The target was a flavodoxin domain-containing protein from Clostridia.

Target sequence: MSKTVIIYKTKYNNTKKYAGWLAIKINADLYEISDIKSSDLKNYDTIIFGASIENGYIRGVEFIKDNLEKLKNKNVIVFYVGLGLYSLDEIMMFNFLPTYLYKNIKFFELKGDFNYSKLSFIDKLRVSYGSGKIPSNIANYKDEIKNTNKSNLDPILEFLR

Starting binder: MTKLEEIRARKQALIDELKEVEAEANSTGETAELFAKGLELLDKIRSVNKEEALQKAIDALNQ

In silico complex, binder last:
Amino acid sequence: MSKTVIIYKTKYNNTKKYAGWLAIKINADLYEISDIKSSDLKNYDTIIFGASIENGYIRGVEFIKDNLEKLKNKNVIVFYVGLGLYSLDEIMMFNFLPTYLYKNIKFFELKGDFNYSKLSFIDKLRVSYGSGKIPSNIANYKDEIKNTNKSNLDPILEFLR
Amino acid sequence: MTKLEEIRARKQALIDELKEVEAEANSTGETAELFAKGLELLDKIRSVNKEEALQKAIDALNQ
Repeated sequence: MSKTVIIYKTKYNNTKKYAGWLAIKINADLYEISDIKSSDLKNYDTIIFGASIENGYIRGVEFIKDNLEKLKNKNVIVFYVGLGLYSLDEIMMFNFLPTYLYKNIKFFELKGDFNYSKLSFIDKLRVSYGSGKIPSNIANYKDEIKNTNKSNLDPILEFLR
Repeated sequence: MTKLEEIRARKQALIDELKEVEAEANSTGETAELFAKGLELLDKIRSVNKEEALQKAIDALNQ
């Protein structure tokens, strides 16, 4: 019987919400990243790491990089909560070079809530690029966008099944 | 050096340049000029992403 842990790194509620919902759905142990030791990873067959993304960088990604040997023979899933504006190739270039070291990891993007005026410069560019509109003022867009939803977990649940 | 490695190196150089534009925006303000330059870099990165996808497909057919 597989034993699963979900480890999350969040500044924002979105990542914690997704991690909590997922933990209930699959009956997994759940820890914020500061509450688990790398030595505890040996107790699990499946490791799910969830974090928010900023400027294409996954917050707390060093946890994966620093524990690569411990993760080598495990089922490893990473989800990142963002705006849906980064390709997987871009995520790999920003976070996981050289890419061959991370071939055993499955990646999922989950859409989260965001406040437009608080986005980084690169994230503002990506939203503008995706919309085809260059805003003269970031406040021209709705300041608060609510995308967080349990159904966004369906691809992860399907992969785990 | 493989063709895929060359494409990825060009992409990384564009990403680094985009990071420099962001650093300037953070330091001097988010001007229309910096937005325009940033969007140009994103467009170039999008083009290189398409090159990479094509080369991955070619490499897969040759394996």

All structures and effects described here were computed, with no laboratory measurement.

## Design 1: F35E and L39E

Two swaps put glutamate into the binder's second helix. F35 had rested against the target's F121, K124 and L125, and L39 against L125, Y129 and I134. The variant's predicted interaction lost a great deal of strength against the starting design, which remained the current lead. No reliable bound structure emerged. Charged side chains probably suited this largely nonpolar patch poorly, since burying them means stripping away water.

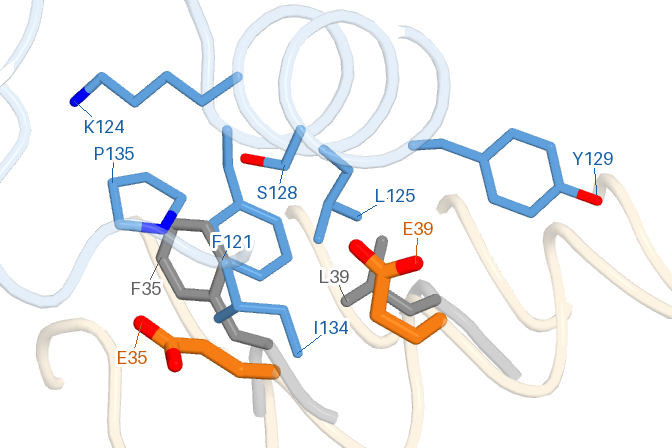
F35E and L39E overlaid on the earlier pose near target F121, L125 and Y129, with old side chains gray, new ones orange and target residues blue. Dashes in these pictures mark polar contacts in a single prediction; the description keeps to bonds found in a majority of the models.

## Design 2: L39F and L42K

Binder L39 had touched target L125, Y129 and I134, while L42 had touched L125, R126 and Y129. L39F with L42K left a weaker predicted binder, and both swaps were dropped. The binder could not be placed with confidence. The larger ring may have crowded the site, or lysine may have been unwelcome beside the target's positive R126.

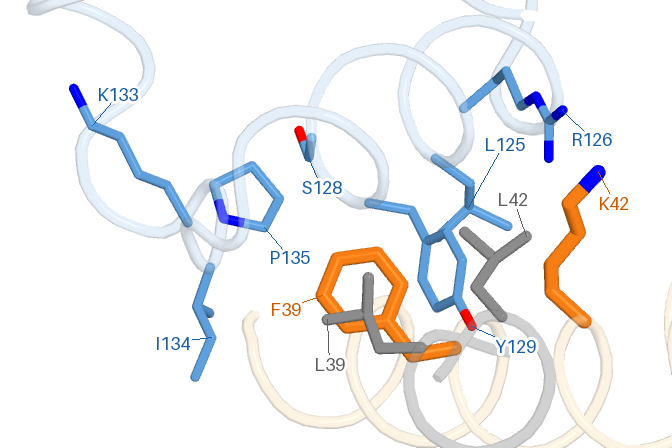
L39F and L42K near target L125, R126, Y129 and I134.

## Design 3: I15V, A25I and S27K

In the binder's first helix, I15 had lain against target M93 and A25 against F121, while S27 had no lasting partner. With these three swaps, the modelled association seemed to deteriorate sharply, so the lead stood. The bound arrangement was uncertain. Isoleucine may have been too bulky for the space beside F121, though its effect was not isolated.

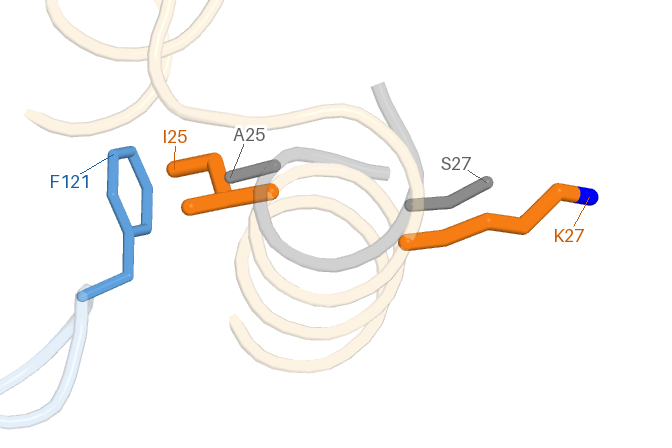
A25I and S27K overlaid on the earlier pose beside target F121.

## Design 4: E22Q and F35W

Binder E22 had touched target F121 and I122 and hydrogen-bonded to the I122 backbone. F35 had met F121, K124 and L125. In this binder, E22Q with F35W boosted predicted binding, and the variant became the current lead.

Q22 hydrogen-bonded to the backbone of both F121 and I122, while W35 kept the old contacts and reached S128 and P135. Elsewhere, binder R8 and K11 formed salt bridges with target D89, and L34 met F121. An amide can both donate and accept hydrogen bonds, and tryptophan covers more surface than phenylalanine, so either swap could have helped.

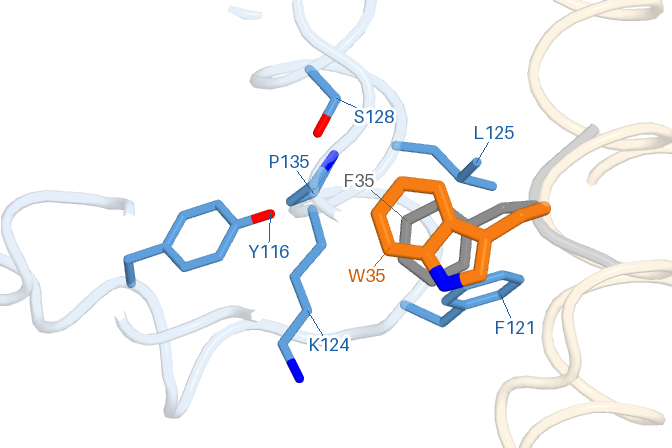
F35W among target F121, K124, L125, S128 and P135.

## Design 5: K11R

Binder K11 had formed a salt bridge with target D89 and leaned on M93. The short version for K11R: likely no change in binding, so the lead stayed. R11 still touched M93, but neither it nor R8 paired with D89, suggesting that those bridges contributed little.

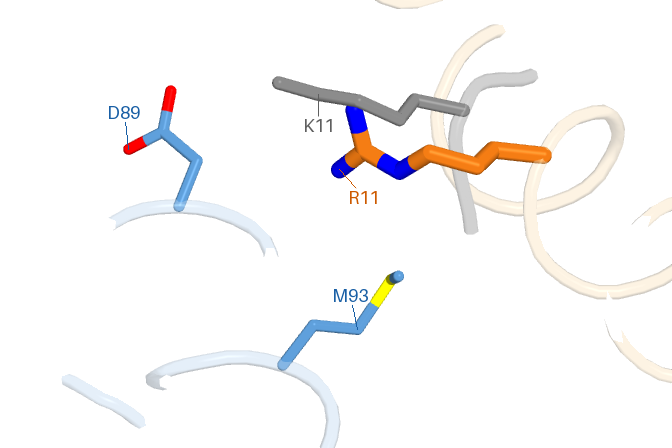
K11R beside target D89 and M93.

## Design 6: I15V, L18N and A25F

In the lead, binder I15 had contacted target E90, M93 and F94, L18 had grazed I122 and R126, and A25 had faced F121. Under these swaps, predicted affinity moved steeply downward, and none was kept. No dependable complex was obtained. Asparagine may have been too polar beside I122, or phenylalanine too large beside F121.

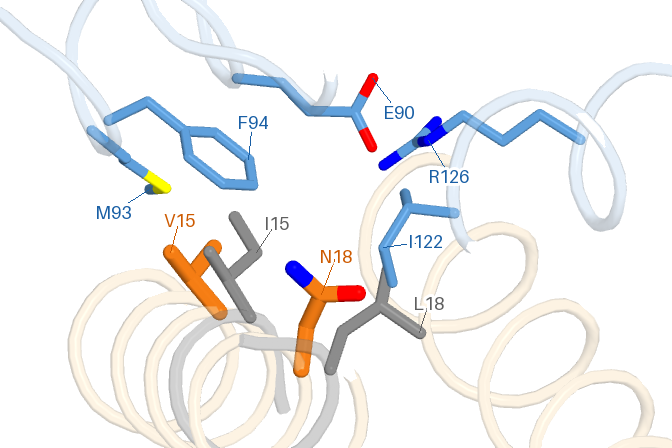
I15V and L18N overlaid on the earlier pose near target M93, F94, I122 and R126.

## Design 7: A25I, E30S and K56M

Binder A25 and the loop residue E30 had both touched target F121, with E30 also forming a salt bridge to K124. K56 had only brushed D89. The variant's computed interaction lost much of its strength against the current lead, and the swaps were discarded.

Its placement on the target was unresolved. Serine could not have maintained the salt bridge. Every design that enlarged A25 had also fared badly, hinting at limited room, although other swaps always came along.

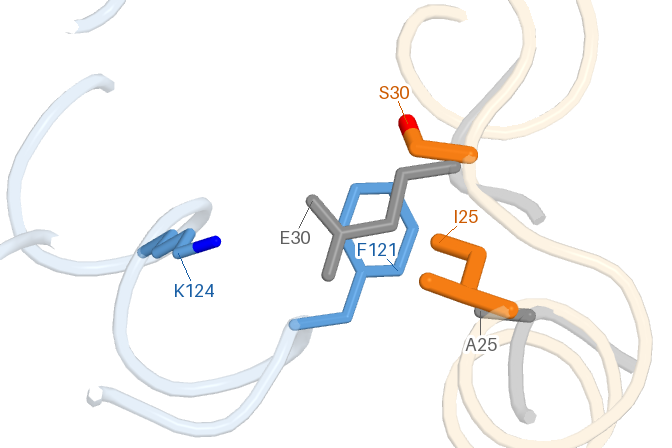
E30S and A25I overlaid on the earlier pose beside target F121 and K124.

## Design 8: K19F

Binder K19, in the first helix, had lain against target Y57 and F94. K19F left a stronger predicted binder and was carried forward. F19 contacted N55, Y57 and I122, and the gain came despite losing the R8 and K11 bridges to D89. This single swap suggested that an aromatic ring filled the site better than a flexible, charged chain.

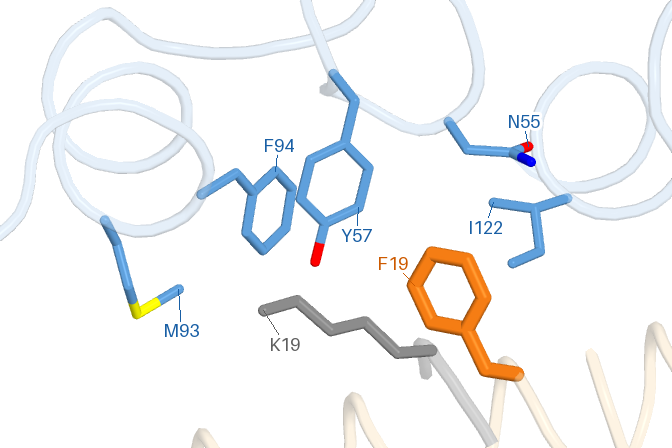
K19F among target N55, Y57, F94 and I122.

## Design 9: A32P, R46Y and S47E

In the binder's second helix, R46 had rested on target Y129, while A32 and S47 made no persistent contact. With these swaps, the predicted association seemed to improve, and all three entered the current lead.

Y46 stayed against Y129 and added a hydrogen bond to R126, while P32 and E47 remained without partners. Tyrosine plausibly helped by replacing a positive charge near R126 with a hydrogen-bonding ring. The other swaps might have acted through the binder's fold, so the credit could not be assigned.

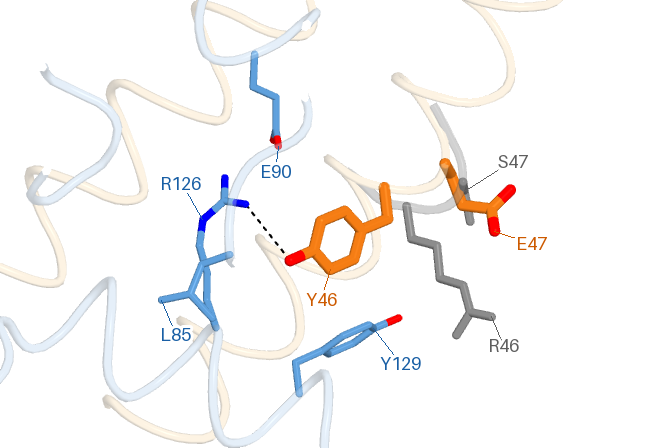
R46Y and S47E with target E90, R126 and Y129.

## Design 10: K11R, I15V and K50R

Binder K11 had touched target M93, I15 had touched M93 and F94, and K50 had no regular partner. In this binder, the three swaps did not appreciably alter predicted binding, and the lead was retained. R11 kept M93, the shorter V15 kept only F94, and R50 gained nothing. Valine's tolerance here suggested that the other swaps had driven the losses in designs 3 and 6.

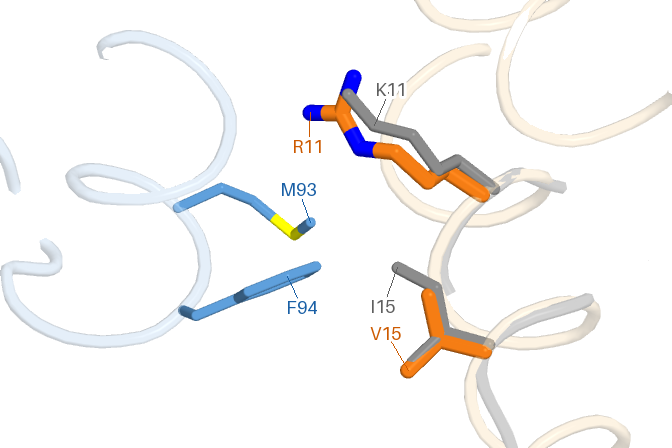
I15V and K11R beside target M93 and F94.

## Design 11: K11R

K11R was tried alone on the current lead, where binder K11 had contacted only target M93. The short version: binding was predicted to stay about the same, and the swap was not adopted. Arginine made the same contact, probably because both side chains offer methionine a similar hydrocarbon stem.

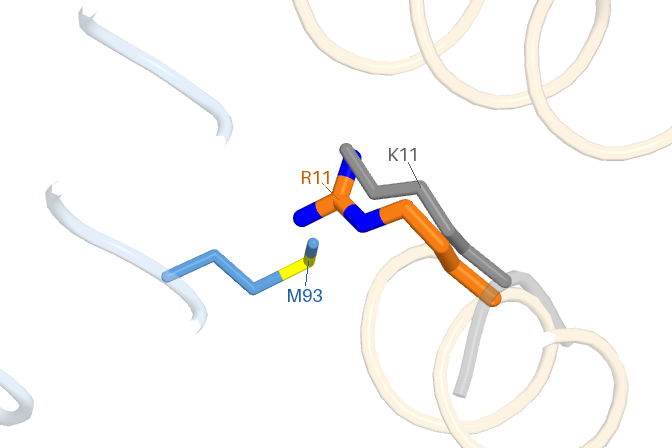
K11R next to target M93.

## Design 12: V21W, Q22L and G38M

Binder V21 had touched target F121, Q22 had hydrogen-bonded to the F121 and I122 backbone, and G38 had skimmed L125. Under these swaps, computed affinity moved far downward, leaving the lead in place. No trustworthy binding mode was found. Leucine's side chain could not have supplied glutamine's hydrogen bonds, and tryptophan and methionine may have overfilled tight spaces.

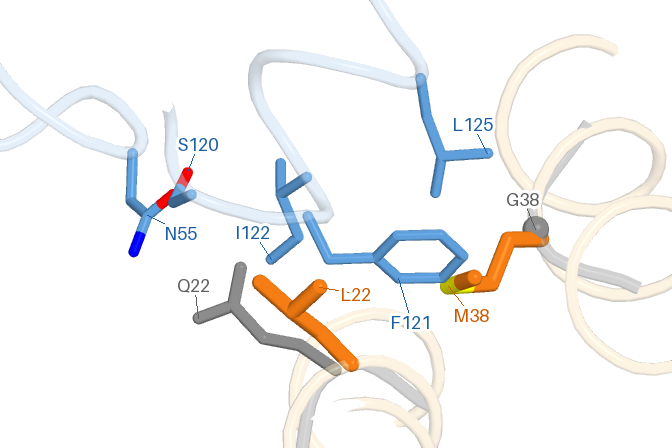
Q22L and G38M overlaid on the earlier pose near target F121, I122 and L125.

## Design 13: K11R, I15V and T28V

Binder K11 had met target M93, I15 had met M93 and F94, and T28 had no stable contact. The variant's predicted interaction kept roughly the strength of the current lead, which was not replaced. R11 touched M93, V15 touched F94, and V28 found no partner. Binder Y46 lost its hydrogen bond to R126, so that bond was perhaps dispensable.

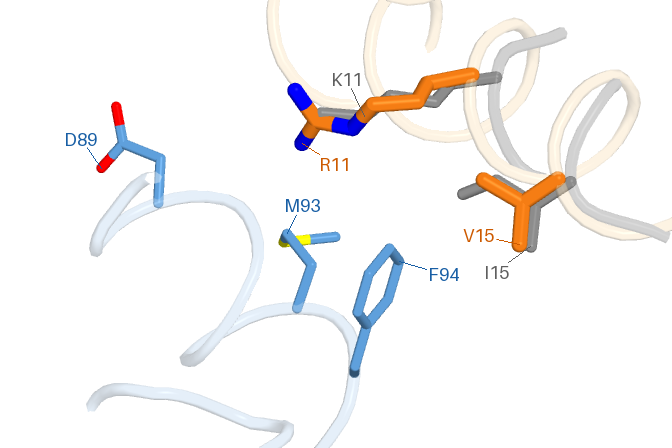
I15V and K11R with target D89, M93 and F94.

## Design 14: K11R, I15V and E52I

Binder K11 and I15 had shared target M93, with I15 also on F94, while E52 in the second helix had no consistent partner. The three swaps left a stronger predicted binder, which became the current lead.

I52 settled against M93, as did binder R8, and V15 kept F94. R11 touched M93 and formed a salt bridge with E90, despite lying near the positive R126. Since K11R and I15V had made no difference in designs 10 and 13, E52I was the likeliest cause, at least in their company. It added nonpolar contact and removed a negative charge that had sat near target D89 in the starting design.

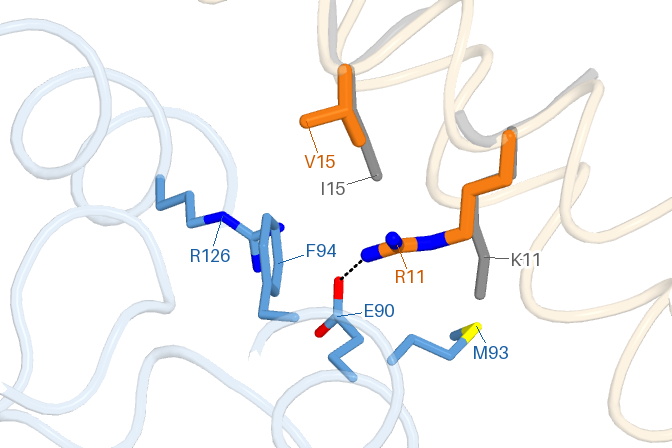
K11R and I15V among target E90, M93, F94 and R126.

## Design 15: V15E and L42F

Binder V15 had rested on target F94, and L42 on L125, R126 and Y129. With V15E and L42F, the modelled association seemed to deteriorate greatly, and both were set aside.

E15 kept F94 and gained a salt bridge to R126, F42 kept leucine's partners, and binder N49 lost its hold on target E90. These contacts did not readily explain so large a fall. Burying a charge beside F94 or fitting a larger ring may have been costly.

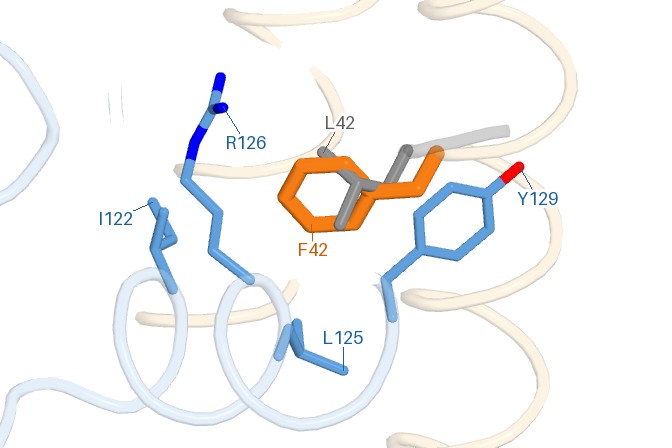
L42F among target I122, L125, R126 and Y129.

## Design 16: W35E

Binder W35 had spread across target F121, K124, L125 and I134. In this binder, W35E greatly reduced predicted binding and was not kept. E35 made only glancing contact with F121 and L125, and no salt bridge with K124. This lone swap supported the reading of design 1, that the patch needed a large nonpolar surface.

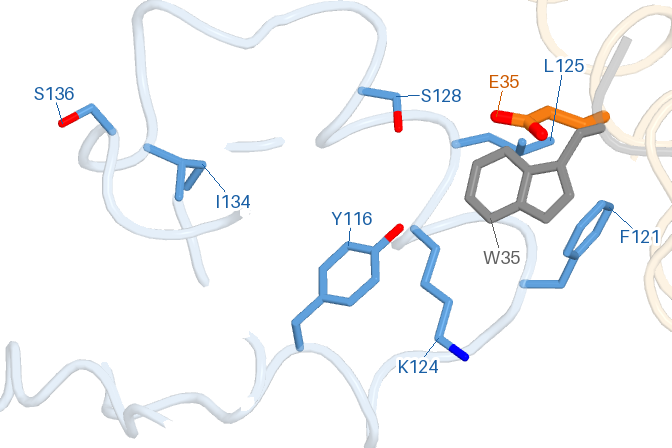
W35E near target F121, K124, L125 and I134.

## What the target favored

Design 14 was the best overall, with a confidently modelled interface and far better predicted binding than the start. It carried K11R, I15V, K19F, E22Q, A32P, F35W, R46Y, S47E and E52I.

Final binder: MTKLEEIRARRQALVDELFEVQAEANSTGETPELWAKGLELLDKIYEVNKEIALQKAIDALNQ

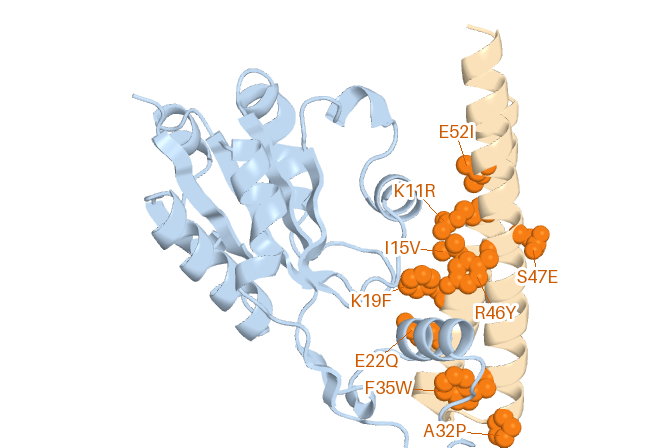
The final complex, with the target pale blue, the binder pale orange and side chains changed from the start as orange spheres.

The predictions favored nonpolar coverage of the target helix bearing F121, I122, L125 and Y129. On the binder, that meant a large aromatic at 35, leucines at 18, 39 and 42, and tyrosine at 46. They also favored phenylalanine at 19 against target Y57, valine or isoleucine at 15 against F94, and isoleucine at 52 against M93. The clearest evidence came from single swaps at 19 and 35.

The best model also kept polar binder residues where they had partners: Q22 with the target backbone, E30 with K124 and D43 with Y129. Lysine and arginine served about equally at 11 when swapped alone.

The predictions argued most directly against glutamate at binder position 35. From combined swaps, they also cautioned against charge at 15, 39 and 42, extra bulk at 21, 25, 38, 39 and 42, and giving up the polar contacts at 22 and 30.